Mutating an antibody Fv against glycerol dehydratase

The starting design was an antibody Fv, modelled with loops from both its VH and VL chains resting against a glycerol dehydratase sequence from Bacillota, possibly a single domain of the protein.

Target: MIIKKPSIFIYTNEPDSAALKETCAGIEEEGLFFELKEMEKSALDELAWHAANDSMLGSGIGIRGNHIALQMRGLDKGYNIQSYQNPTKEQCRKLGANSARAIKKLAFKE

Starting design: VH: DVQLQESGPGLVKPSQSLSLTCTVTGYSITSYGDFNWIRQFPGNKLEWMGYIDFKGITAYNPSLKSRISITRDTSKNQFFLQLNSVTTEDTATYYCAIFRTRPQYWGQGTLVTVSA VL: DIVLTQSPTIMSVSPGEKVTLTCSASSSVAKVLLYWYQQKPGSSPKVWIYSASNLASGVPARFSGSGSGTSYSLTISSMEAEDAASYFCLQRSPLSSTFGGGTKLELK

The two are predicted to dock like this:
């Protein structure tokens, strides 16, 4: 029997490489798994929403260029938990950590 | 028009299980959303108990996690609450509700009394 | 879990006065996960404000919501008799829901 490890999903479209790297580091810092998938051209809100709803953990991140969003299953498209345009490395790191902290039921980093 | 109706026994003895059904019309339980159980105690405090979502994934209040089960029957468009090992502290009005960012739909509630 | 504190438990207000109800969280809550409900005796709760500041359909314009992080408010610019009810805040983060204890708003 093969069991897939539950993961936070990160759906990307031409992501800024520093933003992606820091986001992944934030998730790793919190000790959870993530899966990356480059998607066809899509709006940020579509990327984030589908990432969250495709994840067994219900936590997902969209990155389109220099725009990043954290989403959870159960929220409507566009009603993101956090989003940033032109985020700093620190913002990306915290958003990544928060995607995992949502699963761990811990307070979000601001 | 979306309607939710709670049904089940109004009286349950301590140590037994409480079982309730939410019957949903006008909205499919496989449509996007969370299908929740909420209870309101004497004195008006509200407690979120848990949900089953449109994919069948559950989430539970940690305080209830050892005794709660939420299931569904998609062919009947119903979802169910089971709460095991009840005490008089579980006496409350039980609501079912559909949650999205917007809209939300609530049932009218059903009183369940736990008494010897 | 995140604890939501609403105080006072009961508030009496004269017609026409401004009302501010508060909801304090033990840790930061995203605005999109913060809800306000109105409940009248004999009825189920009704969503009054969603995503911290958006009025639900049919809610009078005299109501507003504001706040972020650990501090949220529901404001009535001018109290009307029909506004007397219990008001609850709710948060849905992280993947669980917690209600505040409620404030009963009475007409003086």
């Amino acid at each position: 029997m093969i069991i897939k490890k539950p993961s936070i999903f990160i759906y990307t479209n031409e992501p800024d490489s520093a933003a992606l790297k820091e986001t992944c580091a934030g998730i790793e810092e919190e000790g959870l798994f993530f899966e990356l998938k480059e998607m066809e051209k899509s709006a940020l809100d579509e990327l984030a929403w589908h990432a969250a709803n495709d994840s067994m953990l219900g936590s997902g991140i969209g990155i389109r260029g220099n725009h990043i969003a954290l989403q959870m299953r159960g929220l409507d498209k566009g009603y993101n938990i956090q989003s940033y345009q032109n985020p700093t490395k620190e913002q990306c790191r915290k958003l990544g950590a928060n995607s995992a902290r949502a699963i761990k039921k811990l307070a979000f980093k601001e | 028009d979306v309607q939710l109706q709670e049904s089940g026994p109004g009286l349950v003895k301590p140590s037994q299980s409480l079982s309730l059904t939410c019957t949903v019309t006008g909205y499919s339980i496989t449509s996007y959303g969370d299908f929740n159980w909420i209870r309101q105690f004497p004195g008006n405090k509200l407690e979120w108990m848990g949900y089953i979502d449109f994919k069948g994934i559950t989430a539970y209040n940690p305080s209830l996690k050892s005794r709660i089960s939420i299931t569904r029957d998609t062919s009947k468009n119903q979802f169910f609450l089971q709460l095991n090992s009840v005490t008089t502290e579980d006496t409350a009005t039980y609501y079912c509700a559909i949650f999205r960012t917007r809209p939300q739909y609530w049932g009218q509630g059903t009183l369940v009394t736990v008494s010897a | 879990d995140i604890v939501l504190t609403q105080s006072p438990t009961i508030m009496s207000v004269s017609p026409g006065e401004k009302v501010t109800l508060t909801c304090s969280a033990s840790s930061s809550v995203a605005k999109v996960l913060l809800y306000w409900y109105q409940q009248k005796p004999g009825s189920s709760p009704k969503v009054w404000i969603y995503s911290a500041s958006n009025l639900a359909s049919g809610v009078p314009a005299r109501f507003s919501g504001s706040g972020s992080g650990t501090s949220y408010s529901l404001t009535i610019s001018s109290m009307e008799a029909e506004d007397a009810a219990s008001y609850f805040c709710l948060q849905r983060s992280p993947l669980s829901s917690t209600f505040g204890g409620g404030t009963k708003l009475e007409l003086k």

Antibody residues here carry VH or VL and are numbered sequentially along each chain, while unmarked residues are the target's. Nothing was measured in a lab: every structure and outcome was a computed prediction.

On the heavy side, VH Y32 lay against W49, N53, G74 and L75. VH D53 formed a salt bridge with R73, VH R100 formed one with D76, and VH T101 rested on D76 and Y79. On the light side, VL A30, VL V32 and VL L33 gathered around I81, and VL R92 hydrogen-bonded to the backbone of G74. This design was the first reference, and any mutant that outranked the reference replaced it.

The first mutant combined VH D53N and VH F54L, and predicted affinity fell sharply. The neutral asparagine gave up the salt bridge and only grazed R73. The leucine, like the phenylalanine before it, made little contact, and VH Y32 slipped off N53. The lost charge may have mattered, but its effect could not be separated from that of removing the ring.

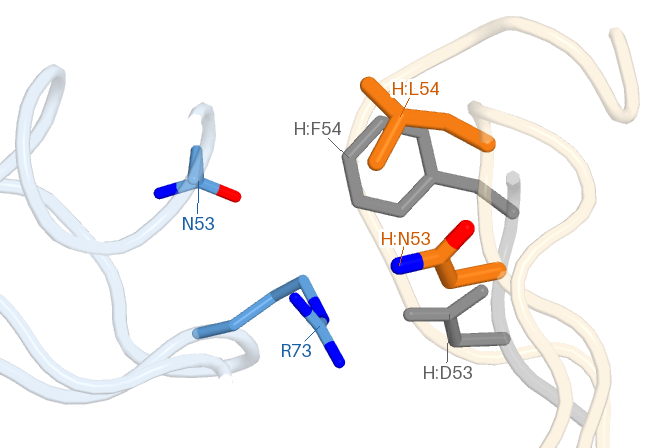
VH D53N and VH F54L beside N53 and R73, with old side chains gray, new ones orange and target residues blue. These views use one predicted model apiece and draw its polar contacts as dashes; the text counts only contacts that most of the models share.

With VH R100H, VH R102L and VL P94D, the modelled interface deteriorated badly. The mutant could not be placed reliably on the target, so its contacts were unknown. VH R100 had paired with D76, VH R102 had been loosely near D76 and Y79, and VL P94 had held no consistent contact. Removing positive charge beside an aspartate was a plausible cause, although replacing the proline could also have disturbed its loop.

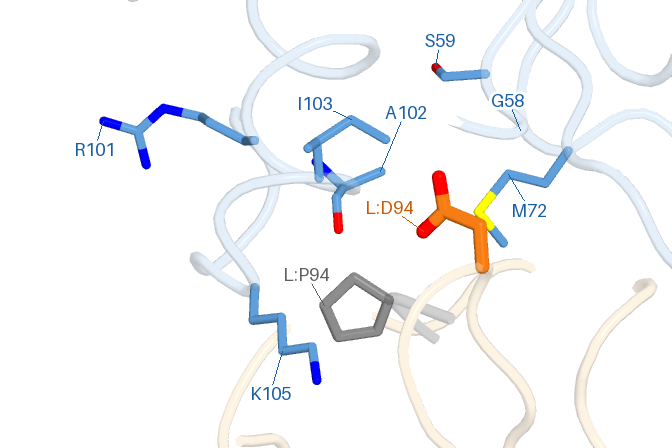
VL P94D, laid onto the earlier design's pose, with G58, S59, M72, R101, A102, I103 and K105.

VH D53E together with VL N54L left predicted affinity about level. The longer glutamate lay against R73 without forming the salt bridge, and VL position 54 only brushed Y79 before and after. The bridge itself therefore seemed dispensable here, at least with an acid still nearby. The starting design remained the reference.

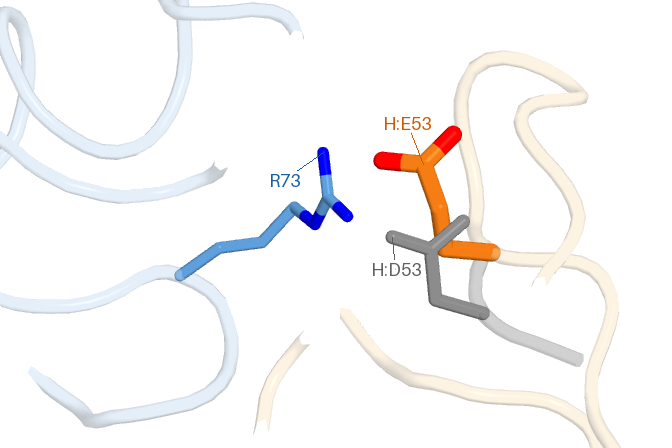
VH D53E next to R73.

The single mutation VH Y32F came out ahead in the prediction and became the reference. Without the hydroxyl, the hydrogen bonds to W49 and the backbone of G74 and L75 disappeared, along with the contact with N53. Yet the ring stayed against all of W49, G74 and L75 and added D76. Elsewhere, VH F54 met W49, VL P94 met G58 and VL L95 met L57. A plain nonpolar ring apparently let the surfaces settle together better, which outweighed the lost hydrogen bonds.

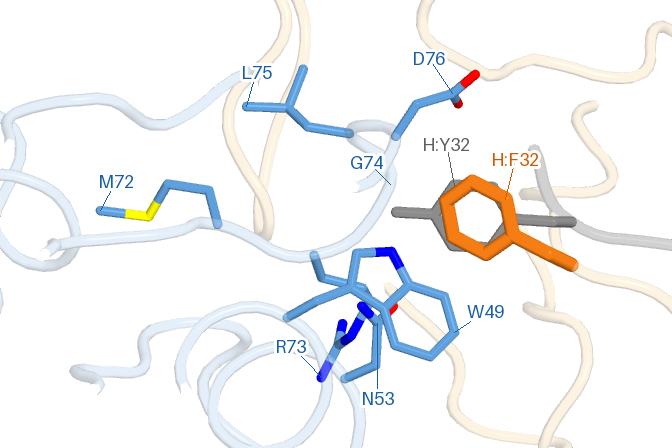
VH Y32F among W49, N53, M72, R73, G74, L75 and D76.

Predicted affinity decreased with VL S96Y. The serine had scarcely reached K105, whereas the tyrosine leaned against it. However, the neighbouring VL P94 lost a backbone hydrogen bond to R73, and VL L95 left I103. The bulky ring probably gained its own contact by displacing the rest of the loop.

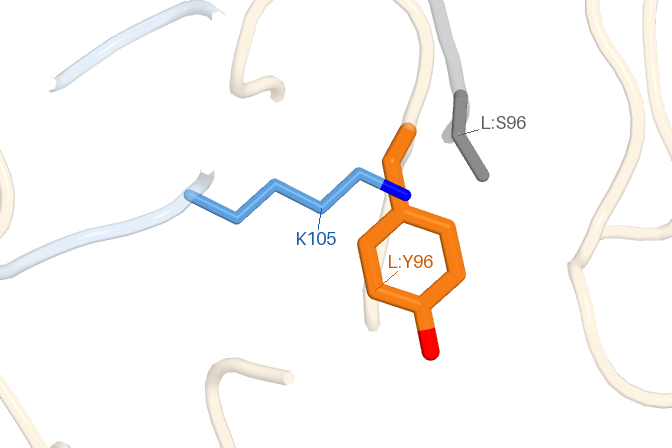
VL S96Y next to K105.

VH F32L with VL V32R was predicted to diminish binding greatly. The leucine kept W49, G74 and D76 but missed L75. The arginine traded the valine's contacts with L75 and I81 for contact with Y79 and a hydrogen bond to the backbone of N80. Both chains thus let go of L75, and VL A30 also left I81. This suggested a cost to uncovering those nonpolar residues, though neither mutation could be blamed alone.

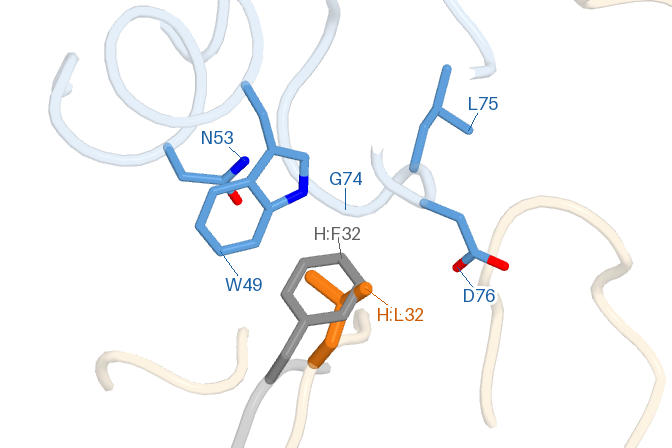
VH F32L with W49, N53, G74, L75 and D76.

The mutant carrying VH D53E, VH T101Q and VL A30I came out far behind in the prediction. The glutamate lost nearly all contact with R73. The glutamine reached L75, but no longer made the threonine's hydrogen bond to the backbone of D76. The isoleucine kept I81 and added F108, while VL V32 lost I81. Since VH D53E had been tolerated in another combination, suspicion fell more on the other mutations.

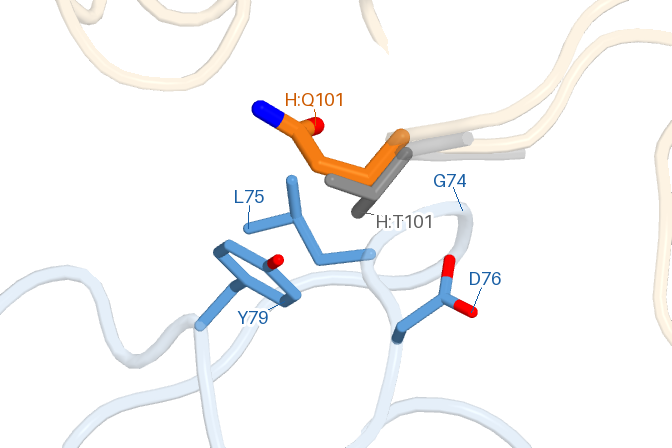
VH T101Q with G74, L75, D76 and Y79.

Next came VH Y51F, VH T101I and VL Y50D, and predicted affinity dropped steeply. In the reference, VH Y51 both touched and hydrogen-bonded to R73, and phenylalanine kept only the touch. Isoleucine at VH position 101 reached L75 but again gave up the bond to the backbone of D76. The aspartate lost the tyrosine's faint contact with Y79. The missing hydroxyls on VH offered a likely explanation, without showing which mattered more.

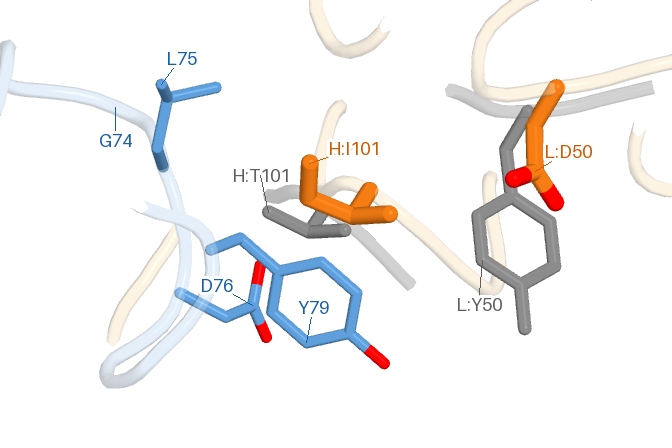
VH T101I and VL Y50D with G74, L75, D76 and Y79.

Pairing VH F32W with VH Y51I made the modelled interface deteriorate severely. The tryptophan kept all the phenylalanine's partners and added N53, whereas the isoleucine lost hold of R73 altogether. That loss may have been the larger problem, although the bigger ring could also have strained the fit.

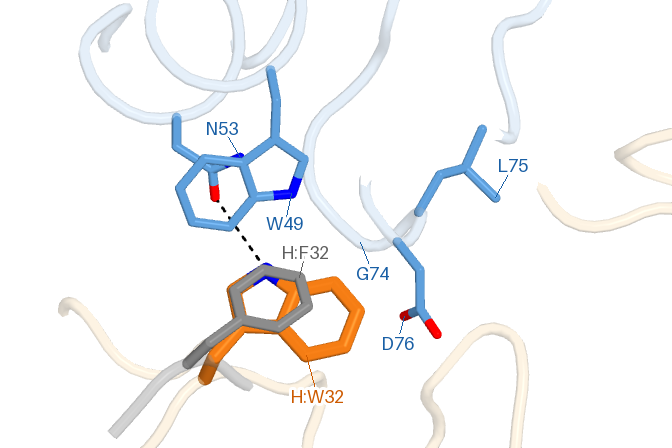
VH F32W with W49, N53, G74, L75 and D76.

VL A30M and VL S93G together were predicted to boost binding, and both were carried into the new reference. The alanine had touched only I81, while the long, flexible methionine extended to Q82 and F108 as well. VL position 93 went from grazing K105 to grazing M72. Nearby, VL L33 gained M72 and VL V32 gained Y79, although VL L95 left I103. Fuller coverage of this largely nonpolar patch was a reasonable explanation, but the glycine may have helped by loosening its loop. Reaching F108 was no guarantee, since the mutant containing VL A30I had done so too.

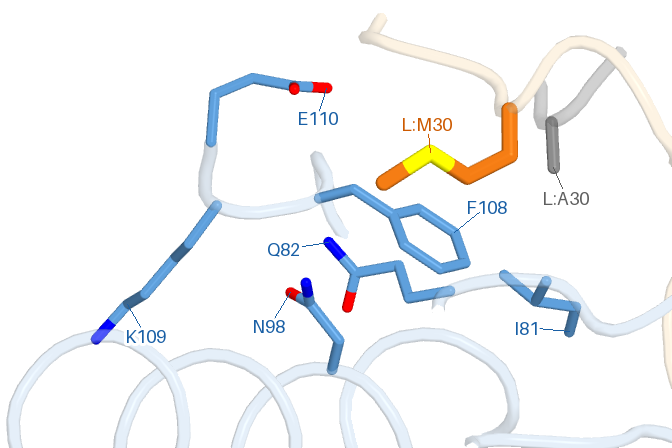
VL A30M with I81, Q82, N98, F108, K109 and E110.

Predicted affinity rose with VH D34L, VH P103H and VL S51T, and this mutant became the reference. The aspartate had hardly engaged R73 and G74, whereas the leucine fitted against both. An arginine has a nonpolar stem as well as a charged tip, so leucine can suit it. The threonine, with its extra methyl group, firmed up a faint contact with Y79, and VH position 103 had no stable contact before or after. VH T101 also gained a hydrogen bond to D76, while VH R102 lost one to Y79. The credit belonged to the mutations as a group.

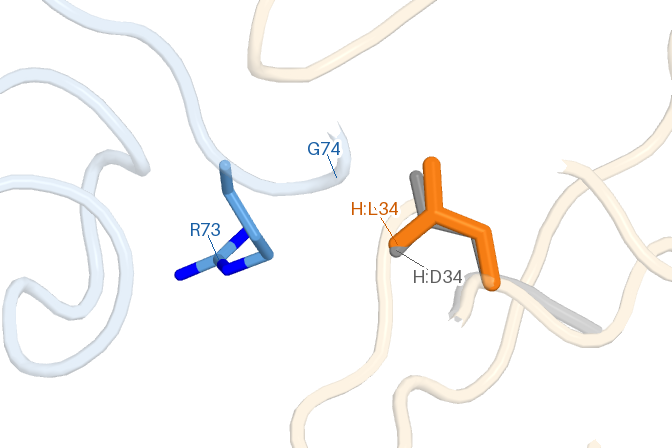
VH D34L beside R73 and G74.

For VH L34N with VL L33W, predicted affinity decreased. The polar asparagine left R73 and only skimmed G74, and VH Y51 and VH D53 also came away from that arginine, breaking the salt bridge. The tryptophan kept M72 but exchanged I81 and F108 for G74 and L75. The result was consistent with leucine suiting both sites, though it isolated neither.

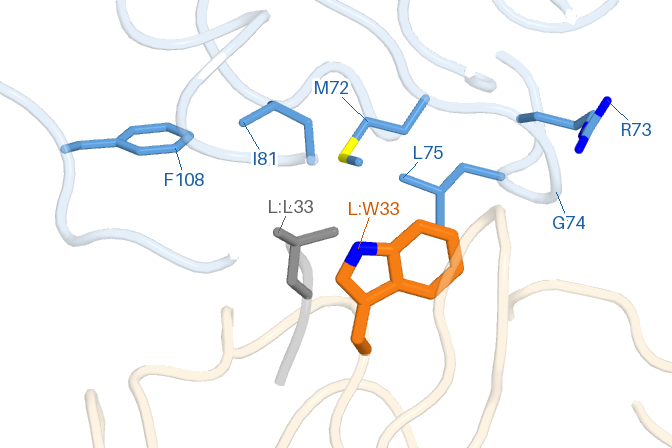
VL L33W with M72, R73, G74, L75, I81 and F108.

VL V32T on its own made no appreciable difference in the prediction, and the reference stayed. The valine had nestled against L75, Y79 and I81, while the similarly shaped but more polar threonine only brushed those residues and N80. The looser contacts did not explain the level outcome, but a small branched side chain seemed sufficient here.

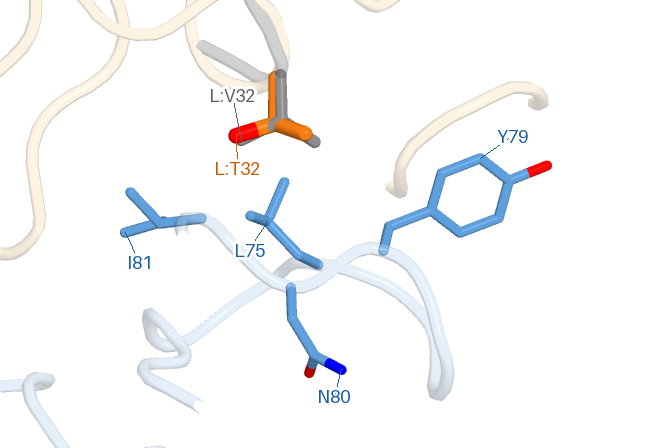
VL V32T with L75, Y79, N80 and I81.

Predicted affinity held steady with VH F99I. Both the ring and the isoleucine had only marginal contact with G74, so there was probably little to lose or gain.

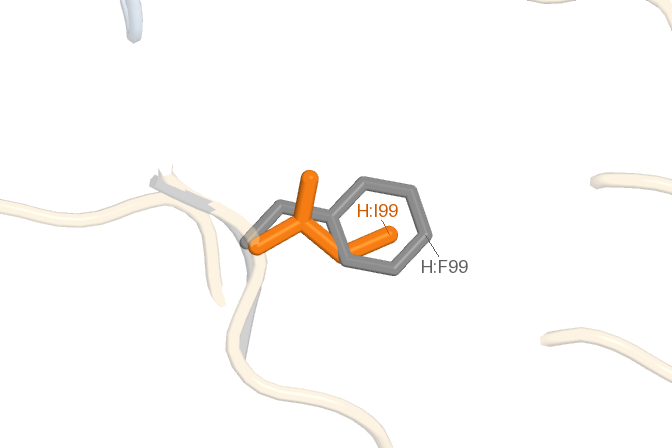
VH F99I, with no target residue close enough to be drawn.

VH F99Q likewise left the modelled interface about as good as before. The glutamine just skirted G74, as the phenylalanine had. With aromatic, aliphatic and polar residues faring alike, this position appeared to contribute little, and the phenylalanine stayed.

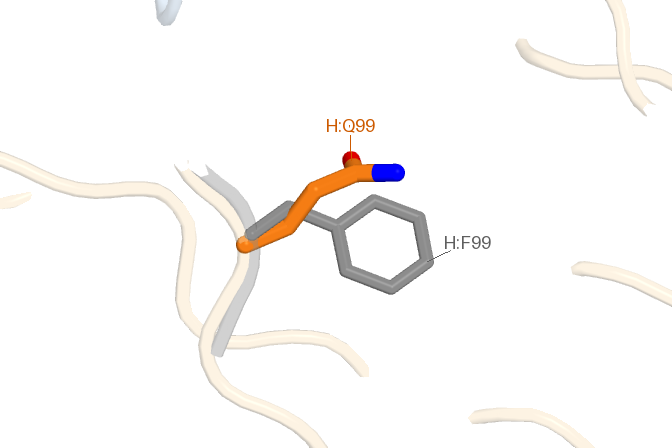
VH F99Q, with no target residue near enough to appear.

With VH T101E and VL Y50H, predicted affinity fell a long way. The glutamate lost the threonine's hydrogen bonds to D76 and put a negative charge beside that aspartate. The histidine did not keep the tyrosine's contact with Y79, and VH R100 drew back from D76. VH R102 did pick up Y79, evidently without compensating. Charge repulsion was a likely contributor, although the missing hydrogen bond to the backbone of D76 was common to every replacement of this threonine.

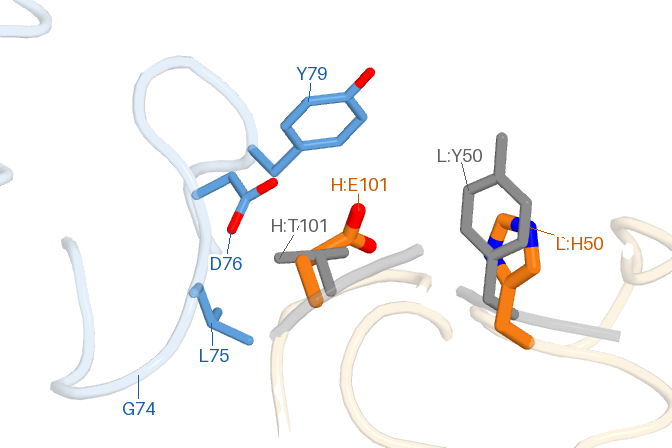
VH T101E and VL Y50H with G74, L75, D76 and Y79.

The best design overall carried VH Y32F, VH D34L, VH P103H, VL A30M, VL S51T and VL S93G. It came out far ahead of the start in the prediction, with a confidently modelled interface.

Final design: VH: DVQLQESGPGLVKPSQSLSLTCTVTGYSITSFGLFNWIRQFPGNKLEWMGYIDFKGITAYNPSLKSRISITRDTSKNQFFLQLNSVTTEDTATYYCAIFRTRHQYWGQGTLVTVSA VL: DIVLTQSPTIMSVSPGEKVTLTCSASSSVMKVLLYWYQQKPGSSPKVWIYTASNLASGVPARFSGSGSGTSYSLTISSMEAEDAASYFCLQRGPLSSTFGGGTKLELK

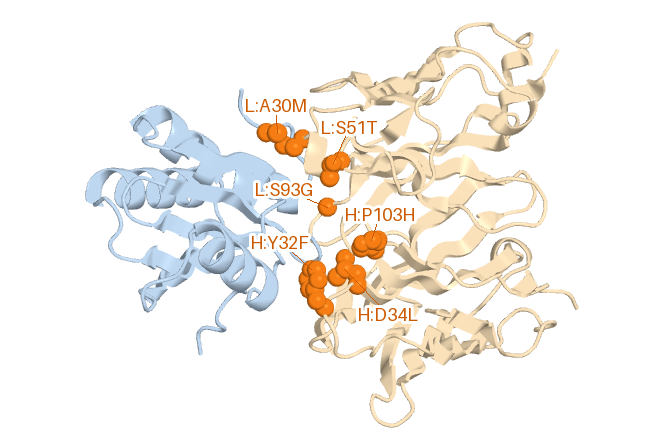
The whole final complex, with the target pale blue, the binder pale orange and side chains that differ from the start as orange spheres.

On this target, the predictions favored a close grip on the loop from R73 to Y79 and the nonpolar surface beside it. The clearest preference was for phenylalanine over tyrosine at VH 32, against W49, G74 and L75. Other preferences were inferred from combined mutations. R73 was best served by VH L34, VH Y51 and an acid at VH 53, and D76 by the positive charge of VH R100 and the small, hydrogen-bonding VH T101. On the light side, the favored arrangement put VL M30 and VL L33 over I81 and F108, a small branched residue at VL 32, and VL Y50 and VL T51 against Y79. VH 99 tolerated varied chemistry.

The predictions argued against bulk at VL 96 and, less directly, against an acid beside D76, arginine at VL 32, tryptophan at VL 33, and replacing VH Y51 or VH T101. They favored a new contact mainly when the grip on R73, D76 and I81 survived it.